# Side-chain substitutions in a minibinder against a sliding clamp

## The target and its site

The target was a sliding clamp, a protein that encircles DNA and tethers the enzymes that copy it. The binder was a minibinder of 66 residues.

Target sequence: MKFSKQTIDILKNFSQINPSIMLTKGSFIMTKTINSVVYAEAEIPDVIDEDVGIYDLNSFLSMLNIVGADAEVTHDLSTGEIIIRGDKMKIVDRSCDPTTIVKPKKRLQMPVADLVFQISASDFEKLIKASRMMKLTDLSVEPINGKLVITAKSKESQSTFSVEVGDYEGDNVFNFDMKIDNMQFINSDYKVEISAQGAAKFSSENGVAYVVVLEATSQFK

Starting binder: MSEEELLEIIEKYNIGEDREYVFKFKLDDDIELPIPPEIAWDLTNEELKKLVELYYKKKKEKEKKK

A model of the two together, with the target as the first chain:
């Protein structure tokens, strides 16, 4: 199998969610945090030709970078070896036992969404950047005066940062609360689908999606 | 999934206890059960429904004995 730059960039992002990953045959990858609060998935342009457990994803990505863009990856099932081969270079490493990797059992299915909206890559980037600068820890999604508003806030600060993301024409009263630290997403435009049951899904047109579990402070109706 | 497997999940994960992050499974308008993320992601909606129903069945049985 070979990994394109697009797939390498996705895997690099996923390494921030879980230092290990289980790759399965096909063109779909997924991971989750050890505490199960964040799930990430992606459709990739490459084909994984053999299942492989990778214990240290950052180390594996570094090995790909050393060998170069033409690296051919093989998982030898008879030896348990990961072989990364280039023109003049060969790295031999060990695959990880899948049973030791924290991984999603299946592709996550979202409950029926109670709220759907869009956020631009520009607005999302500003929201995250402002939150880091102002040391804000939480996002709250609320209807305010007929507008749907995302507010970054913290218990320890009177400062807030807010972005209007659309109109809200419904009759529901809610606050959907999320930890900003759980939002280490690839920068993109996102469709956001929130269920009052406790999950928010962020989907990009690039085939990457994230689901975060809402904070227990979230309320709906 | 068997009833025995569901009972093991209820005990292992302390179903019904407060957590910072919860998936709220709504059985009806008046009944919501907090479900740990570890379980909510692994079970189907049908399995979650059975889990919640079994939890309240067992809770009702314990209260009847008191």
């Amino acid at each position: 199998m070979k990994f394109s730059k697009q797939t390498i960039d996705i895997l690099k992002n996923f390494s921030q969610i879980n230092p290990s990953i289980m790759l399965t045959k096909g063109s779909f990858i997924m991971t989750k945090t050890i505490n199960s609060v964040v799930y990430a998935e992606a459709e990739i342009p490459d084909v994984i030709d053999e299942d492989v457990g990778i214990y240290d994803l950052n180390s594996f990505l570094s090995m790909l970078n050393i060998v170069g863009a033409d690296a051919e990856v093989t998982h030898d099932l008879s030896t348990g070896e990961i072989i990364i081969r280039g023109d003049k270079m060969k790295i031999v490493d060990r695959s990880c036992d899948p049973t030791t990797i924290v991984k999603p059992k299946k592709r996550l299915q979202m409950p029926v969404a109670d709220l759907v909206f869009q956020i631009s890559a520009s607005d999302f980037e500003k929201l995250i950047k402002a939150s880091r600068m102002m040391k804000l820890t939480d996002l709250s999604v609320e209807p305010i005066n007929g507008k749907l508003v995302i507010t970054a806030k913290s218990k320890e600060s009177q400062s807030t940062f807010s972005v209007e993301v659309g109109d809200y024409e419904g009759d529901n009263v809610f606050n959907f609360d999320m930890k900003i630290d759980n939002m280490q997403f690839i920068n993109s435009d996102y469709k956001v689908e929130i269920s009052a049951q406790g999950a928010a899904k962020f989907s990009s047109e690039n085939g990457v999606a994230y689901v975060v579990v809402l904070e227990a402070t979230s309320q709906f109706k | 999934m068997s009833e025995e497997e569901l009972l093991e999940i209820i005990e292992k994960y302390n179903i019904g206890e407060d957590r910072e992050y919860v998936f709220k499974f709504k059985l009806d308008d008046d009944i919501e059960l907090p479900i740990p993320p570890e379980i909510a992601w692994d079970l189907t909606n049908e399995e979650l429904k059975k889990l919640v129903e079994l939890y309240y069945k067992k809770k009702k049985e314990k209260e009847k004995k008191k």

The site combined strand residues of the target, including Val38, Tyr39, Gly198, Ala199 and Val211 to Val213, with loops carrying Ser36, Lys105, Lys106, Leu108 to Pro111 and Gln197. It offered nonpolar surface, backbone groups and positive charge.

All structures and outcomes here were computed, and none was measured. Each variant was compared with the working design, the best one up to that point.

## P37L + L43F

With P37L + L43F swapped in, the binder was predicted to be weaker. Its Pro37, in helix 2, had rested against target Ser36 and Val213, while loop residue Leu43 had grazed target Lys106. Both replacements added bulk, but the variant could not be placed reliably, leaving the cause open.

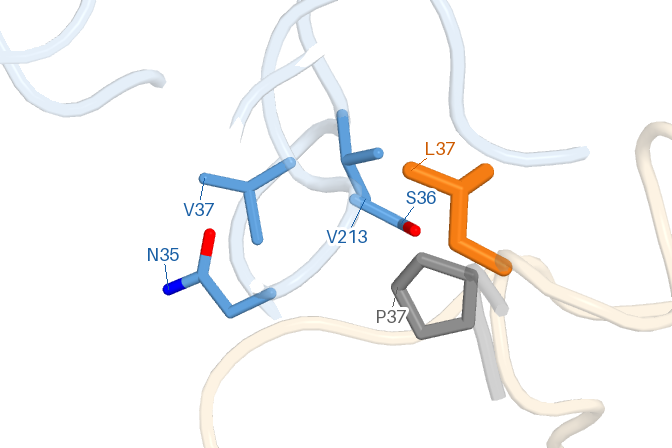
P37L near target Asn35, Ser36, Val37 and Val213, with the old side chain gray, the new one orange and target residues blue. Each close-up shows one of several predicted models, with close polar atoms joined by dashes; the text counts only contacts that most of the models share.

## P37T

Checked in silico, P37T looked like a downgrade. Threonine offered hydrogen bonding, but no dependable pose emerged. In this sequence it apparently could not replace the proline ring against target Ser36 and Val213.

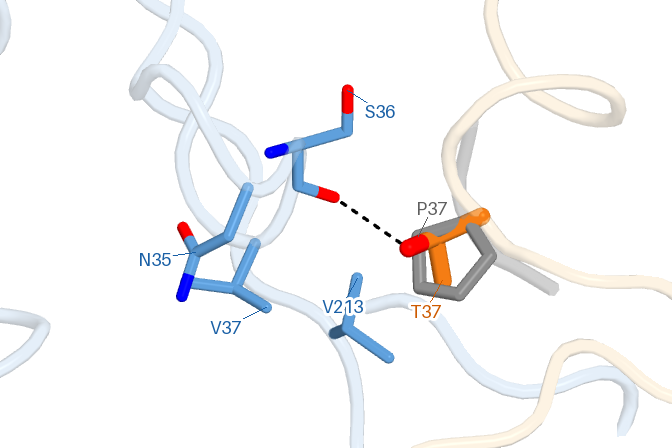
P37T beside target Asn35, Ser36, Val37 and Val213.

## G16N + K49E + K65E

The G16N + K49E + K65E variant was predicted to bind worse. Binder Gly16, in a loop, and the two lysines, in helix 3, had made no steady target contact. The variant's placement was uncertain, and contacts did not explain the loss.

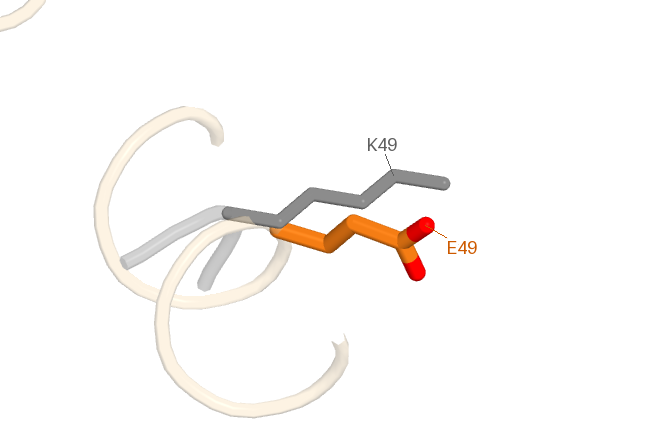
K49E, laid onto the earlier design's pose, with no target residue close enough to draw.

## F23Y + P37T + E38Y

The computed affinity of F23Y + P37T + E38Y was higher, and this became the working design. In binder strand 1, Tyr23 kept phenylalanine's contacts with target Pro111, Gln197 and Gly198 and also reached Ala199. Thr37 preserved proline's packing and added a hydrogen bond to the backbone of target Ser36. Tyr38, like the glutamate before it, only skimmed the target.

Elsewhere, binder Asp42 and Asn45 gained hydrogen bonds to target Lys105 and Gln109, while binder Glu20 and Tyr21 lost theirs to Ala216 and Asn182. Since P37T alone had lost ground, its effect evidently depended on the accompanying substitutions.

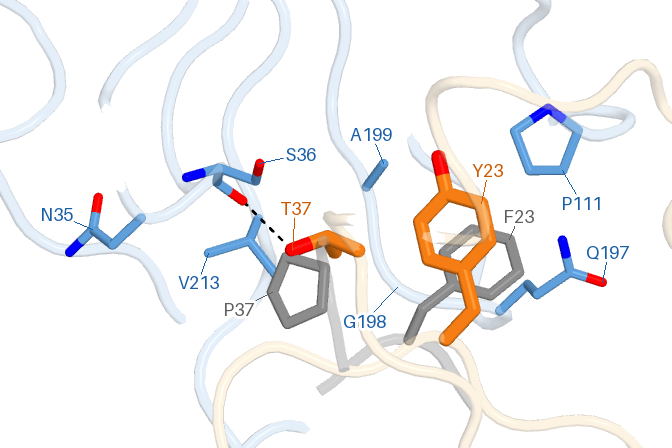
F23Y and P37T with target Asn35, Ser36, Pro111, Gln197 to Ala199 and Val213.

## G16N + P34L

G16N + P34L was predicted to benefit binding and was carried forward. Neither position, in a binder loop and strand 2 respectively, touched the target steadily before or after. Binder Trp41, however, gained contact with target Val211, perhaps through a small adjustment of the fold. Neither substitution could be credited alone.

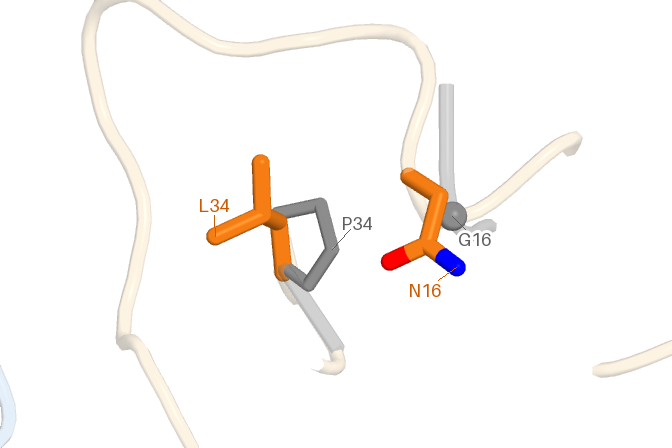
G16N and P34L, with no target residue within drawing range.

## D42E + T44N + N45V

Swapping in D42E + T44N + N45V gave a much weaker binder in the prediction, with no reliable pose. Binder Asp42 had hydrogen-bonded to the backbone of target Lys105, Asn45 to Gln109 and the Met110 backbone, and Thr44 had brushed Lys106 and Gln109. Glutamate's extra length or valine's nonpolar side chain could have disrupted this network.

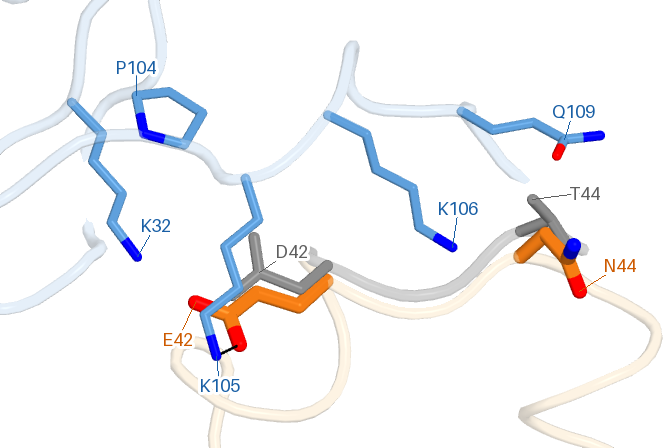
D42E and T44N near target Lys32, Pro104, Lys105, Lys106 and Gln109.

## T37D

In silico, T37D looked like a major downgrade, and its placement was unresolved. Binder Thr37 had both hydrogen-bonded to target Ser36 and leaned on Val213. Aspartate lacks threonine's methyl group and probably put a charge where nonpolar contact was needed.

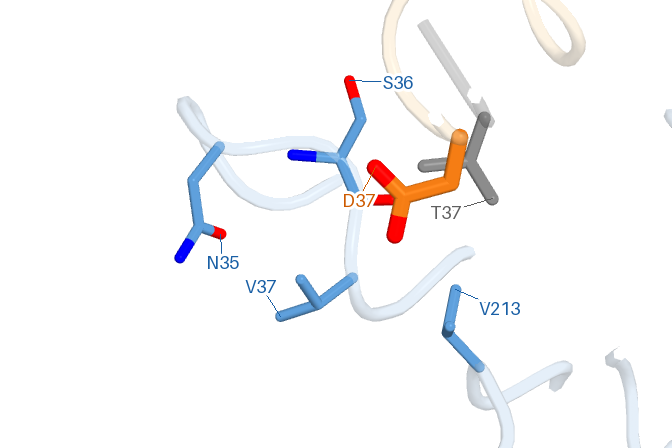
T37D beside target Asn35, Ser36, Val37 and Val213.

## D42Y

The D42Y variant was expected to bind far worse and found no convincing pose. Binder Asp42, in helix 2, had lain against target Lys105 and bonded to its backbone. A large, neutral ring was presumably a poor substitute for a short acid beside this lysine-rich loop.

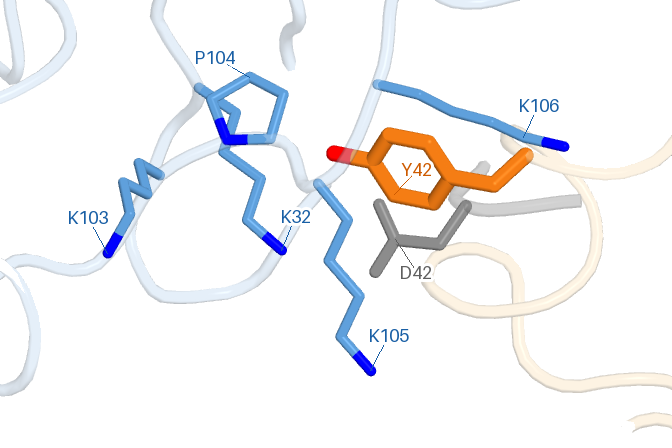
D42Y with target Lys32 and Lys103 to Lys106.

## Y23F

The modelled affinity of Y23F was far lower. Binder Phe23 still met target Pro111 and Gln197 but no longer Gly198 or Ala199. Binder Lys24 lost its hydrogen bond to target Ala216, and Thr37 slipped off target Val213. New contacts, including a salt bridge from binder Asp42 to target Lys32, did not compensate. Only a hydroxyl had been removed, suggesting that it helped seat the binder, although it had shown no hydrogen bond to the target.

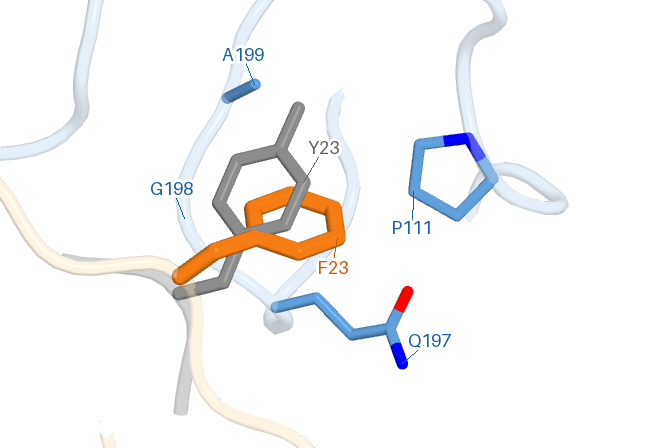
Y23F against target Pro111, Gln197, Gly198 and Ala199.

## Y23S + Y38L + E47G

Y23S + Y38L + E47G was predicted to be highly detrimental, leaving the binding mode uncertain. Serine removed the binder ring that had covered target Pro111 and Gln197 to Ala199, and glycine removed the acid that paired with target Lys106. Either loss could have mattered, whereas binder Tyr38 had only grazed target Ser36.

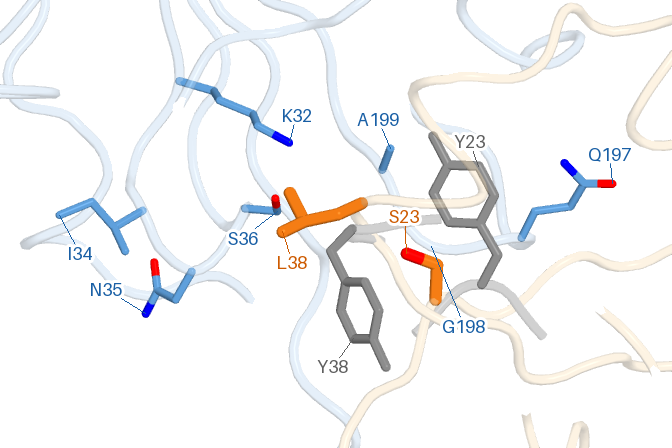
Y38L and Y23S, laid onto the earlier design's pose, near target Lys32, Asn35, Ser36 and Gln197 to Ala199.

## K24E + E47A

With K24E + E47A, the binder came out much weaker in the model and could not be positioned reliably. Binder Lys24 had made a backbone-to-backbone hydrogen bond with target Gln197 and another bond to the Ala216 backbone. Glutamate could in principle keep the first but probably not the second, and alanine could not form Glu47's salt bridge to target Lys106.

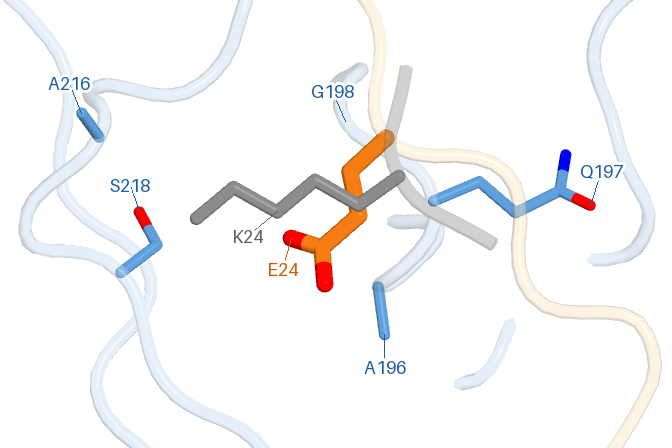
K24E, laid onto the earlier design's pose, near target Ala196, Gln197, Gly198, Ala216 and Ser218.

## T37P

Checked computationally, T37P looked like a steep downgrade, with no trustworthy pose. Proline could not donate binder Thr37's hydrogen bond to target Ser36. Proline had been preferred in the starting sequence, so the working design had apparently come to rely on threonine.

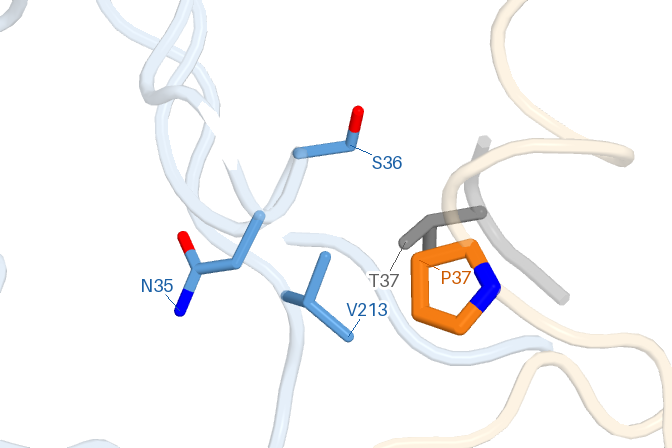
T37P beside target Asn35, Ser36 and Val213.

## V22M + T37P + N45Q

The V22M + T37P + N45Q variant was predicted to bind far worse, and its pose was undetermined. Binder Val22 had been at the interface's fringe, and glutamine lengthened the amide that had bonded to target Met110. T37P had already caused a large drop alone, so little could be learned about its companions.

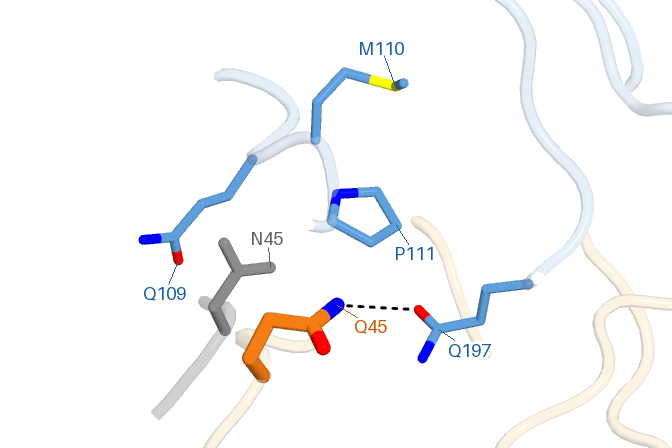
N45Q near target Gln109, Met110, Pro111 and Gln197.

## T37H + T44Q

Predicted affinity for T37H + T44Q was much lower, without a settled pose. Histidine can hydrogen-bond, but its ring may have been too large for binder Thr37's place against target Ser36 and Val213. The change at lightly engaged Thr44 might also have contributed.

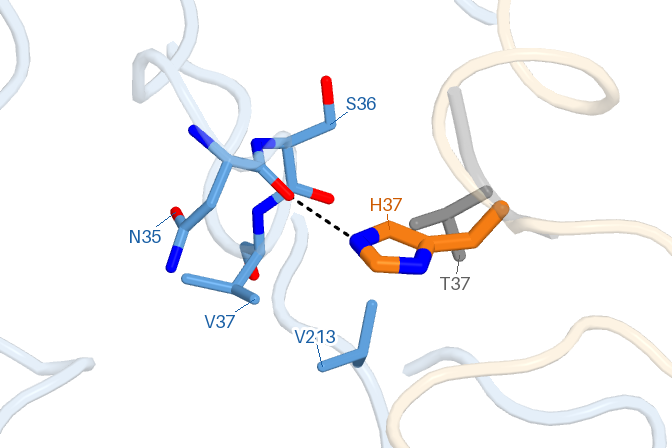
T37H beside target Asn35, Ser36, Val37 and Val213.

## V22L + T37P

V22L + T37P was computed to harm binding severely and gave no dependable placement. Binder Val22 had only brushed target Gln197, Gly198 and Val213. Enlarging it evidently did not make up for replacing Thr37.

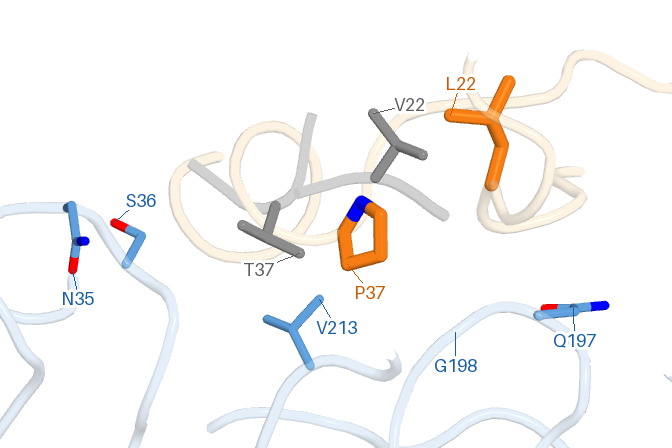
T37P and V22L with target Asn35, Ser36, Gln197, Gly198 and Val213.

## R19K + Y38M + D42E

Swapping in R19K + Y38M + D42E left a far weaker predicted binder of uncertain pose. Binder Arg19 and Tyr38 had had marginal contact with target Ala216 and Ser36, respectively. Suspicion therefore fell on D42E, which kept the charge but lengthened the reach toward target Lys105, though it was never tested alone.

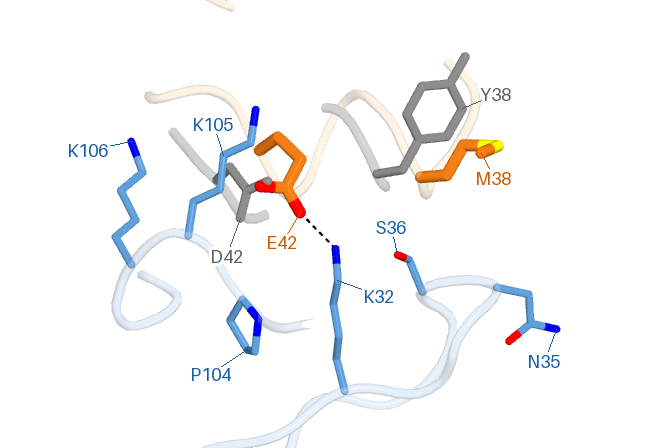
D42E and Y38M near target Lys32, Asn35, Ser36 and Pro104 to Lys106.

## W41F + T44D

In silico, W41F + T44D looked like a large downgrade, and no pose was convincing. Binder Trp41, in helix 2, had spanned target Ser36 to Tyr39, Leu108, Val211 and Val213. The smaller phenylalanine probably underfilled this largely nonpolar patch, although the new charge at position 44 could have shared the blame.

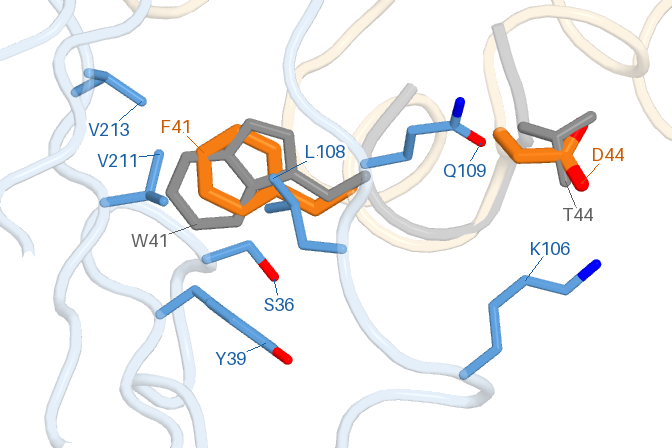
W41F and T44D with target Ser36, Tyr39, Lys106, Leu108, Gln109, Val211 and Val213.

## I15F

The I15F variant was predicted to bind better and became the working design. Neither isoleucine nor phenylalanine at this binder loop position touched the target steadily, so contacts did not explain the gain. An effect on the binder's own packing was one possibility.

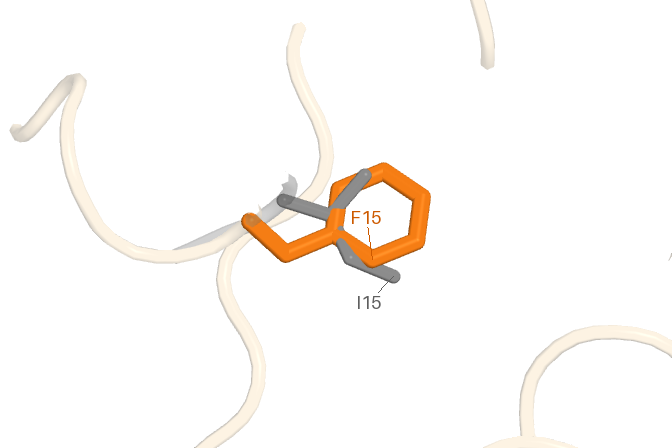
I15F, with no target residue near enough to show.

## The best design

The best design carried I15F + G16N + F23Y + P34L + P37T + E38Y. Its interface was modelled with confidence, and its predicted binding was far better than at the start.

Final binder: MSEEELLEIIEKYNFNEDREYVYKFKLDDDIELLIPTYIAWDLTNEELKKLVELYYKKKKEKEKKK

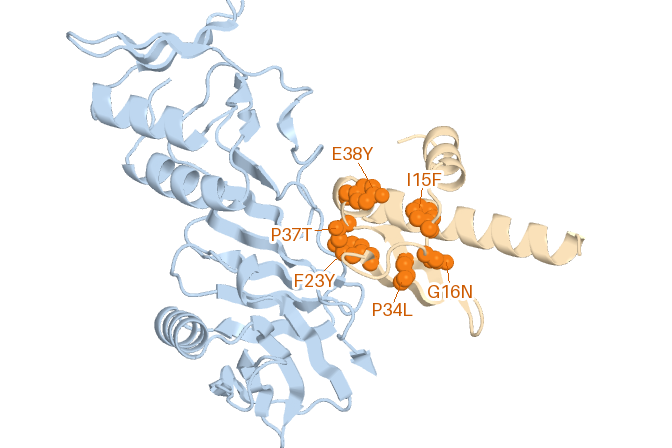
The final complex, with the target pale blue, the binder pale orange and side chains that differ from the start as orange spheres.

## What the predictions favored

The predictions favored a large aromatic at binder position 41, where tryptophan covered the patch around target Leu108, Val211 and Val213. They also favored tyrosine at 23, against target Pro111 and Gln197 to Ala199. Once Tyr23 and Tyr38 were present, position 37 was best served by threonine, small enough to sit against target Val213 and able to bond to the Ser36 backbone.

Around these lay polar contacts: binder Lys24 with target Gln197 and Ala216, Asp42 with Lys105, Asn45 with Gln109 and Met110, and Glu47 with Lys106. Positions away from the target also mattered, for reasons the contacts did not reveal.

In this background, single substitutions argued against phenylalanine at 23, proline or aspartate at 37, and tyrosine at 42. Combined substitutions argued, less firmly, against shrinking Trp41, lengthening Asp42, or replacing Lys24, Asn45 or Glu47.